# Designing an antibody against a TIGR01244 family phosphatase

The target, a TIGR01244 family phosphatase from Hyphomicrobiales: MTTGVDRGLPADMREIGESFAVSGQISLAHVRAIADAGFSVIICNRPDGEAPDQPGAAQIETEARRLGLAFHYIPVFHSGLTSENVEATRRAVSQADGPIFAYCRSGARSSNLHALTMS

The starting Fv, with heavy (HC) and light (LC) chains each numbered sequentially: VH: EVQLVESGGALVQPGRSLRLSCAASGFDLEDHRMHWVRQAPGKGLEWVSGIYGNNPFGGYADSVKGRFTISRDNAKNSLYLQVNSLRAEDTALYYCVKPHPRRDKPIDEEEDNAYWGQGTLVTVSS VL: DIVMTQFPLSLPVTPGEPASISCRSSQSLLQVFGYTFFDWYLQKPGQSPQLLIYLGSNRASGVPDRFSGSGSGTDFTLKISRVEAEDVGVYYCMQDIRSLTFGQGTRLEIK

Here is the predicted structure of the unmutated complex.
């Protein structure tokens, strides 16, 4: 019942699997909350440059690594999900040592990609 | 078969440095959280440091911050602990630890378990 | 920092009798997805620690079913339904959110 908002997690975070959660774009401050909540992995599904005020994947990666999280950049472009996206996600899931947090602009692309990797 | 084998412990004088090594076999070290845990003679277990993913910084216990550095070499499938400015209170058996993954269903029964090496002894005595 | 407090610290037991060991964390170990990042270990004399229970209540592979873990949030219990001679050693609770923090240990001995 403990919500992610009480621990500084993104307000739009939702659990979509046993050990997999998604949200829209995260900030550097959210990365600390993600680490403190017991996640092991962050996946960025948002290509750099979609919005002018978007934190770059490299900025998020640097903070994630500083906090001991694994980080994967698996961008999903407007052209749609690819087999490369699915394969990269399967590798990230197989390598994960705990719960995974994935994000894109709204979380929808992350959720759809997860559904394909679990099928 | 999963194995962790530590080495590099020695008897040294205070202020000296050592490099502890842990050779891993039976799994890819880069895929798992790895830790160093120490146990002083006759005492309990004390966490030292951890590493996960490709992050050389991991966390450190307050008692060792600034003196110890955890690292790994994925090509050699090895974990390291550089232990500098050693003090008498650092005397301990140092374990290389792979904790159980934080998931409740096994993906691989052998890898989805916890493993500790036999430890390598560091004795700091004048 | 998370502090793990075990009791009792010494536990003499007659073989065949039950045993119970408690551990309290200074803050909740309940995380996302309802997971409790909490393990029990046994260190037999002269050996490295061995995992008994992970995620609060799951028995590790190869651990006899006489061992069970329970508890939530901050208070955890390891039970041994019938102690055997091979169960002698020191039992440690451990939190596993980011660092590993251990309790002081409970020495189980045969009377």
């Amino acid at each position: 019942m403990t919500t992610g908002v009480d621990r500084g997690l993104p307000a739009d975070m939702r659990e979509i699997g046993e050990s997999f959660a998604v949200s829209g774009q995260i900030s550097l401050a959210h990365v600390r909350a993600i680490a403190d909540a017991g996640f092991s992995v962050i996946i960025c599904n948002r290509p750099d440059g979609e919005a002018p005020d978007q934190p770059g994947a490299a900025q998020i990666e640097t903070e994630a690594r500083r906090l001991g999280l694994a980080f994967h950049y698996i961008p999903v472009f407007h052209s749609g999900l690819t087999s490369e996206n699915v394969e990269a996600t399967r590798r990230a899931v197989s390598q994960a040592d705990g719960p995974i947090f994935a994000y894109c602009r709204s979380g929808a692309r992350s959720s759809n990609l997860h559904a394909l990797t679990m099928s | 078969e999963v194995q962790l084998v530590e080495s590099g412990g020695a008897l040294v004088q205070p202020g000296r440095s050592l490099r502890l090594s842990c050779a891993a076999s039976g799994f890819d070290l880069e895929d798992h959280r790895m830790h160093w845990v120490r146990q002083a003679p006759g005492k309990g277990l004390e966490w030292v440091s951890g590493i996960y993913g490709n992050n050389p910084f991991g966390g450190y216990a307050d008692s060792v911050k600034g003196r110890f550095t955890i690292s790994r070499d994925n090509a050699k499938n090895s974990l390291y602990l550089q232990v500098n400015s050693l003090r008498a209170e650092d005397t301990a058996l140092y374990y290389c630890v792979k904790p159980h993954p934080r998931r409740d269903k096994p993906i691989d029964e052998e890898e989805d378990n916890a493993y500790w090496g036999q430890g390598t002894l560091v004795t700091v005595s004048s | 920092d998370i502090v793990m407090t075990q009791f009792p610290l010494s536990l003499p037991v007659t073989p065949g009798e039950p045993a119970s060991i408690s551990c309290r964390s200074s803050q909740s170990l309940l995380q996302v997805f309802g997971y409790t990042f909490f393990d029990w270990y046994l260190q037999k004399p002269g050996q490295s620690p061995q995992l008994l229970i992970y995620l609060g209540s799951n028995r590790a592979s190869g651990v006899p079913d006489r061992f069970s873990g329970s508890g939530s949030g901050t208070d955890f219990t390891l039970k041994i339904s019938r102690v055997e001679a091979e169960d002698v050693g020191v039992y440690y609770c451990m939190q596993d959110i980011r660092s590993l923090t251990f309790g002081q240990g409970t020495r189980l001995e045969i009377k």

All structures and effects here are computed predictions, and none has been confirmed by experiment.

## CDR-H2 and its neighbours

Problem: Suppose the starting design, our first reference, receives HC Asn54Thr/Arg102Asn and LC Phe37Ala. What happens to binding?

Solution: It is predicted to weaken sharply, with no reliable pose. In the reference, HC Asn54 grazes target Arg65, HC Arg102 hydrogen-bonds to target Ser40 and Asp97, and LC Phe37 rests on target Gly38 and Pro99. Losing that ring may matter, but the effects cannot be separated.

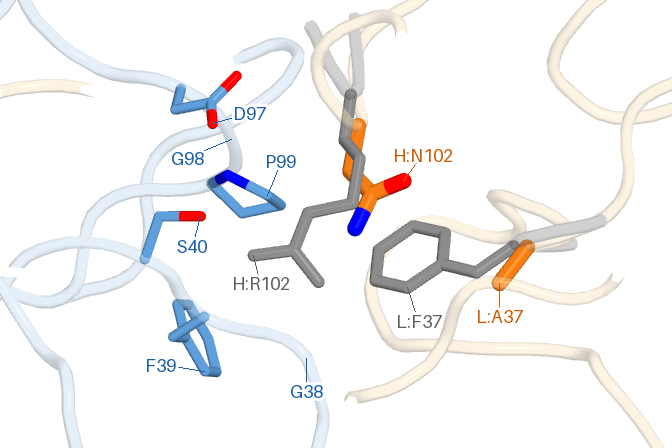
HC Arg102Asn and LC Phe37Ala near target Gly38, Ser40, Asp97 and Pro99, with old side chains gray, new ones orange and the target blue. The close-ups each come from a single predicted structure, whose polar contacts are dashed; the text counts only contacts that most of the models share.

Problem: Is it true that HC Asp31Trp/Asn55Gln leaves binding unaffected?

Solution: Yes, predicted binding barely moves. Trp31 keeps contact with target Gln95 and adds His72, while Gln55 stays against target Arg65 but loses the hydrogen bond to its backbone. Gains and losses may cancel.

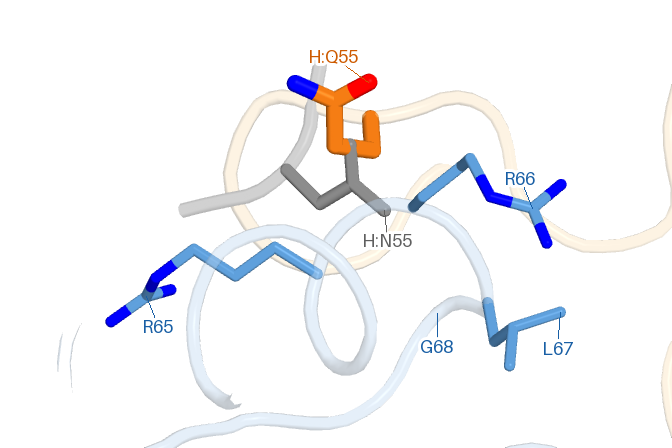
HC Asn55Gln beside target Arg65 to Gly68.

Problem: Should we worry that HC Tyr52His/Asn55Tyr/Arg102Asn might wreck binding?

Solution: No, predicted binding stays about level. His52 swaps a hydrogen bond to target Asp97's backbone for one to Gly68's. Tyr55 trades its hydrogen bond for added packing against target Arg66. Asn102 loses target Ser40 but keeps the backbone bond to Asp97, suggesting the Ser40 bond is dispensable.

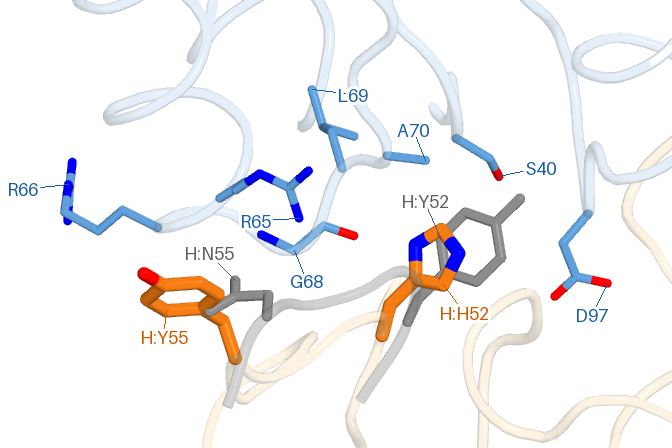
HC Tyr52His/Asn55Tyr near target Ser40, Arg65, Gly68 and Asp97.

## CDR-L1 and the surrounding loops

Problem: Is LC Phe33Ser affinity-enhancing, affinity-reducing or affinity-neutral?

Solution: Strongly affinity-reducing in the prediction, with no dependable pose. The phenylalanine nestles among target Glu15, Glu18 to Ala21, Phe39 and Pro99. Small, polar serine probably leaves that pocket unfilled.

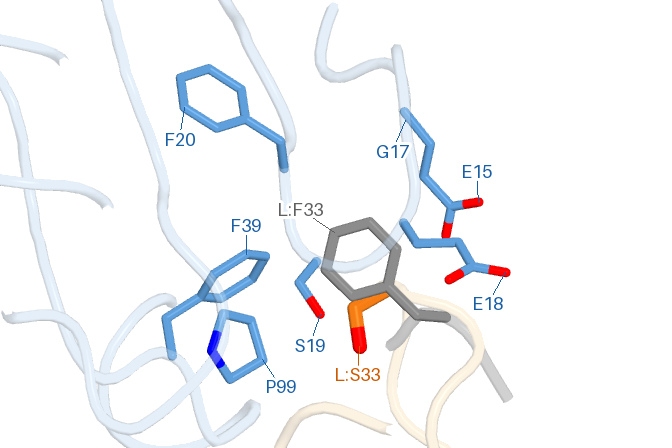
LC Phe33Ser among target Glu15, Phe20, Phe39 and Pro99.

Problem: Suppose we introduce HC Tyr52Ser/Arg102Tyr. How does binding respond?

Solution: It is expected to fall steeply, and the pose becomes uncertain. HC Tyr52 lies against target Ser40, Ala70 and Asp97, a surface serine could hardly cover. Tyrosine might also fit poorly at HC 102, so either mutation could be responsible.

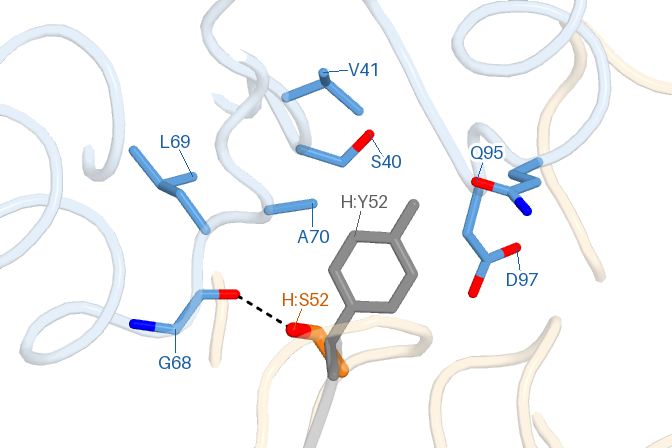
HC Tyr52Ser near target Ser40, Ala70 and Asp97.

Problem: Is it true that LC Val32Thr/Phe33Glu makes no difference?

Solution: No, predicted binding drops heavily, without a credible pose. Both original side chains lean on target Phe39. The variant makes this greasy contact polar and puts a negative charge near target Glu15, both plausible penalties.

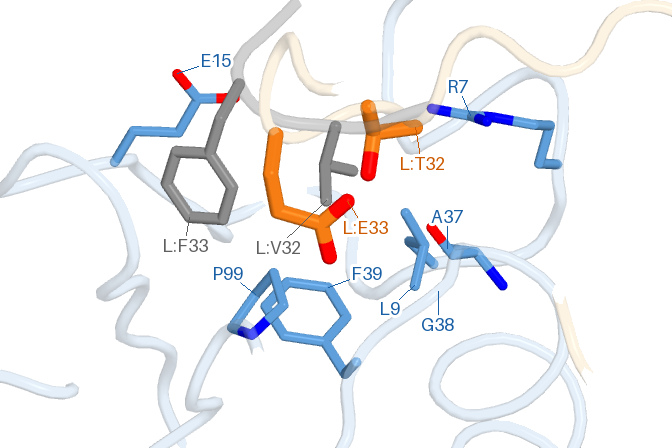
LC Val32Thr/Phe33Glu laid onto the reference pose, near target Glu15, Phe39 and Pro99.

Problem: Is there reason to fear LC Phe33His?

Solution: Yes, binding is predicted to worsen greatly, and no convincing pose emerges. Histidine is aromatic but smaller and more polar than phenylalanine. The pocket by target Phe39 and Pro99 apparently needs more than a flat ring.

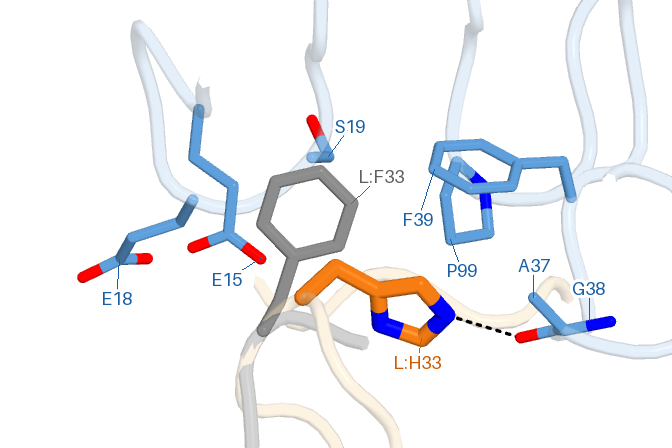
LC Phe33His near target Glu15, Ser19, Phe39 and Pro99.

Problem: Does HC Asp104Leu with LC Val32Thr/Arg98Asn enhance affinity, reduce it or neither?

Solution: It reduces predicted affinity and leaves the pose unresolved. Leu104 removes a like charge near target Glu18. However, Thr32 brings a hydroxyl to the contact with target Phe39, and Asn98 removes an arginine that salt-bridges target Asp36 and hydrogen-bonds to Leu67's backbone. These costs may outweigh any relief.

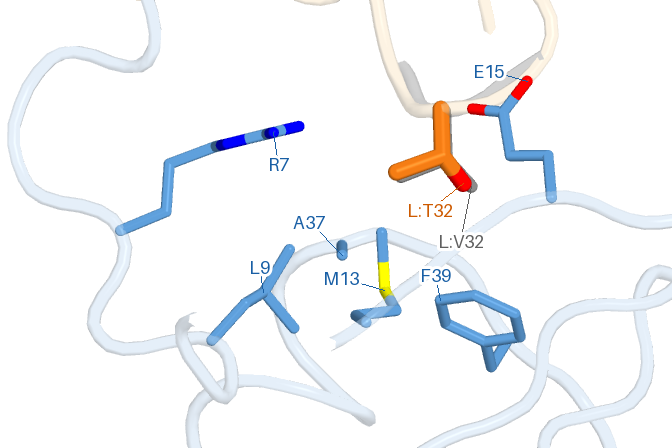
LC Val32Thr near target Glu15, Ala37 and Phe39.

## Around target Gly38 and Asp97

Problem: Suppose HC Arg102His is introduced alone. What happens?

Solution: Predicted binding improves greatly, and this variant becomes the reference. His102 gives up target Ser40 but keeps the backbone bond to Asp97. Elsewhere some contacts go, while HC His32 gains a hydrogen bond to target Asp97, HC Lys105 meets target Glu18, and LC Gln31 bonds to target Gly38's backbone. The compact ring may let the loops settle better.

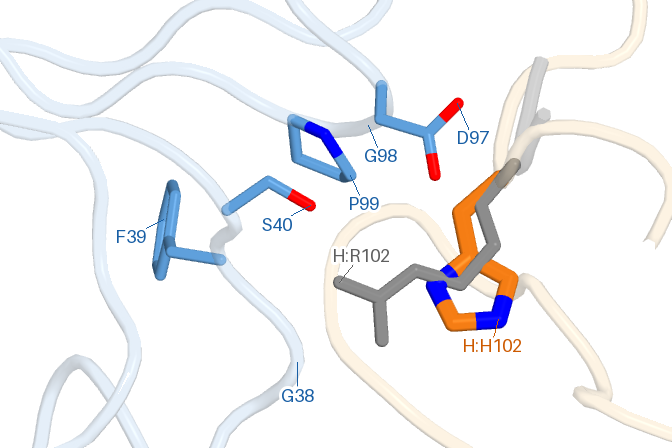
HC Arg102His near target Ser40 and Asp97.

Problem: Is it true that binding is indifferent to LC Leu30Val?

Solution: No, it is predicted to drop. Leu30 has no consistent target contact, and valine only brushes target Arg7. Neighbouring LC Gln31 loses its bond to target Gly38, so the leucine may support the loop's shape.

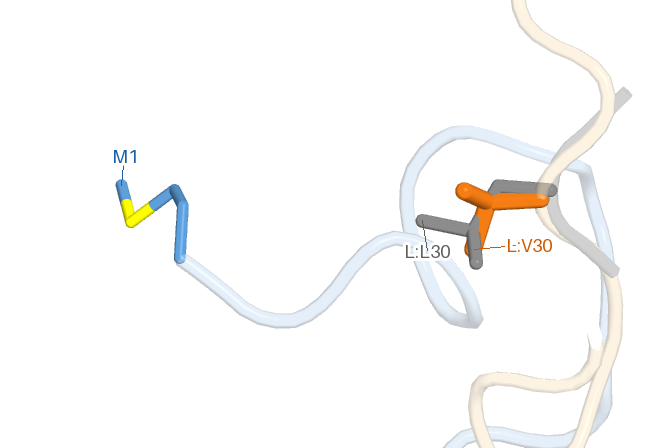
LC Leu30Val with target Met1.

Problem: Should LC Val32Ala worry us?

Solution: Yes, a large loss of binding is predicted. In the reference, valine touches target Ala37, Phe39 and Pro99 and forms a backbone hydrogen bond with Ala37. Alanine keeps only Phe39, and the bonds from LC Gln31 and HC His32 vanish too. Valine's branched, nonpolar bulk seems to seat the loop.

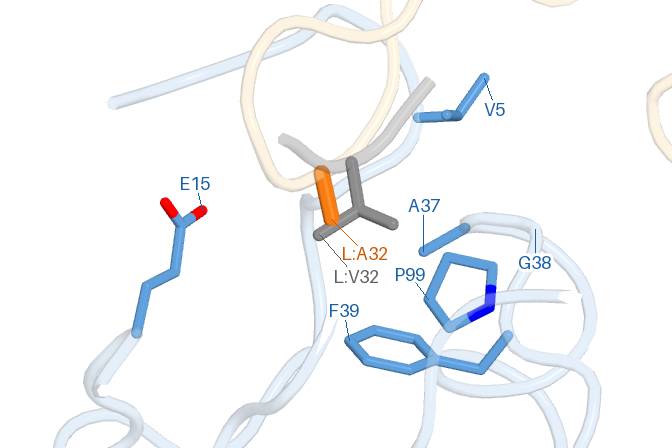
LC Val32Ala near target Ala37, Phe39 and Pro99.

Problem: How would you categorise the effect of LC Phe33Trp/Tyr35Ala on affinity?

Solution: Strongly affinity-reducing, as modelled, with no trustworthy pose. Tryptophan may overfill the phenylalanine's pocket, while alanine removes Tyr35's hydrogen bond to target Ser19 and its packing against Pro99. Either could explain the loss.

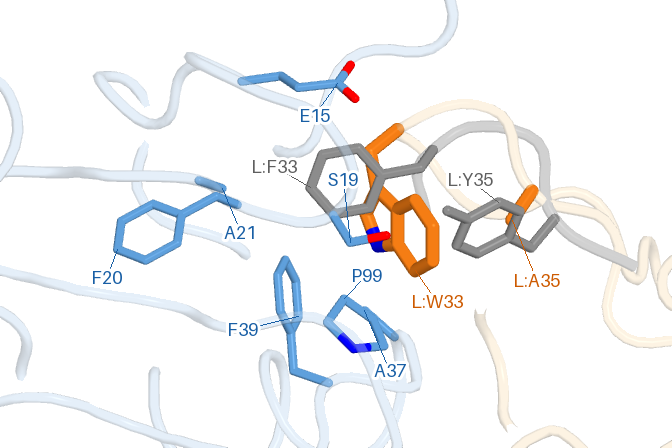
LC Phe33Trp/Tyr35Ala near target Ser19, Phe39 and Pro99.

## Target Val93 to Pro99 and the adjoining surface

Problem: Suppose we add HC His32Arg/Ile107Leu. What becomes of binding?

Solution: It is predicted to improve, giving a new reference. Where histidine hydrogen-bonds to target Asp97, the longer, positive arginine forms a salt bridge and also reaches the backbones of Gln95 and Ala96. Leu107 lies against target Val93, which isoleucine only skims. Both may help, although HC Tyr52 loses some contacts.

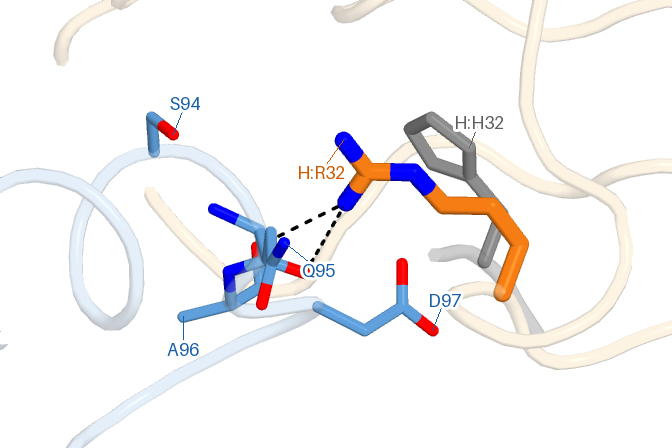
HC His32Arg beside target Gln95, Ala96 and Asp97.

Problem: Is it true that HC Leu107Phe with LC Phe33Leu/Phe37Ile leaves binding unchanged?

Solution: No, predicted binding plunges, and the pose is unreliable. The variant enlarges the side chain facing target Val93 and removes rings from the target's Phe39 pocket and Gly38 surface. Leucine may fill the pocket poorly despite being hydrophobic, but its effect is not isolated.

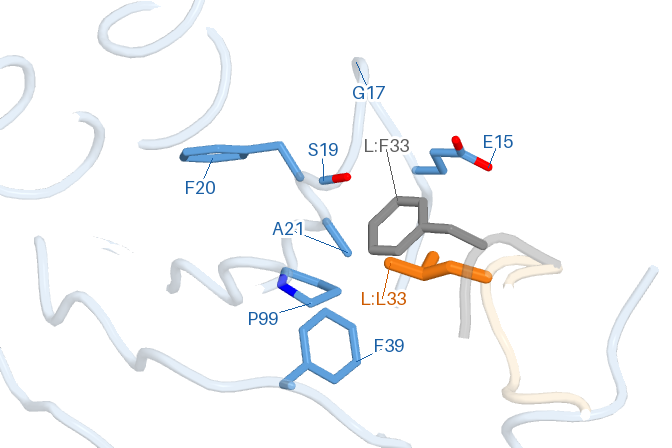
LC Phe33Leu among target Glu15, Phe20, Phe39 and Pro99.

Problem: Should we fear that HC Asp31Tyr/Gly53Ala with LC Gln31Arg spoils binding?

Solution: No, binding is predicted to strengthen, and these mutations are kept. HC Tyr31 preserves contact with target Gln95, and HC Ala53 touches target Asp97, which glycine does not steadily reach. LC Arg31 stays against target Ala37 and Gly38, but its hydrogen bond moves from Gly38's backbone to Asp36's. HC Asn54 and Asn55 also gain packing as other contacts loosen, and no single mutation can claim the credit.

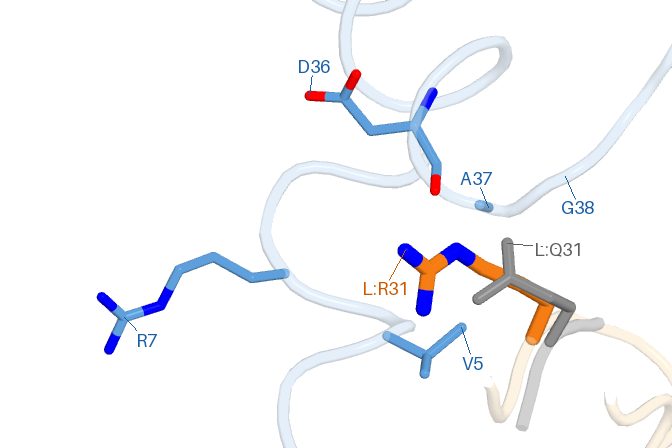
LC Gln31Arg near target Asp36, Ala37 and Gly38.

## The whole interface

The best design carries HC Asp31Tyr/His32Arg/Gly53Ala/Arg102His/Ile107Leu and LC Gln31Arg, and is predicted to bind far better than the start.

Its sequence: VH: EVQLVESGGALVQPGRSLRLSCAASGFDLEYRRMHWVRQAPGKGLEWVSGIYANNPFGGYADSVKGRFTISRDNAKNSLYLQVNSLRAEDTALYYCVKPHPHRDKPLDEEEDNAYWGQGTLVTVSS VL: DIVMTQFPLSLPVTPGEPASISCRSSQSLLRVFGYTFFDWYLQKPGQSPQLLIYLGSNRASGVPDRFSGSGSGTDFTLKISRVEAEDVGVYYCMQDIRSLTFGQGTRLEIK

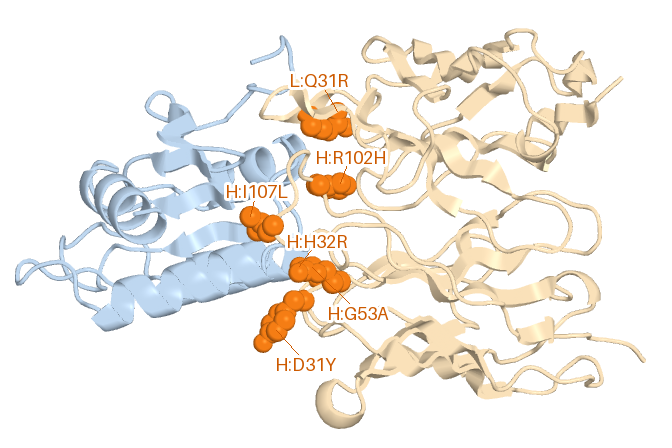
The final complex, with the target pale blue, the binder pale orange and the changed side chains as orange spheres.

The predictions favor two anchors. One is the target's patch around Phe39 and Pro99, which wants phenylalanine at LC 33 and valine's nonpolar bulk at LC 32. Nearby, they support keeping LC Leu30 and, less certainly, the rings of LC Tyr35 and Phe37.

The other is target Asp97, met by salt bridges from HC Arg32 and Arg33 and a backbone bond from HC 102, where histidine gives the clearest single gain. HC 31 and 55 appear more tolerant, and HC 52 accepts histidine as well as tyrosine in the combination tried.

Above all, the predictions argue against shrinking LC 32 or making LC 33 smaller or more polar. Every variant that alters either position is predicted to bind worse.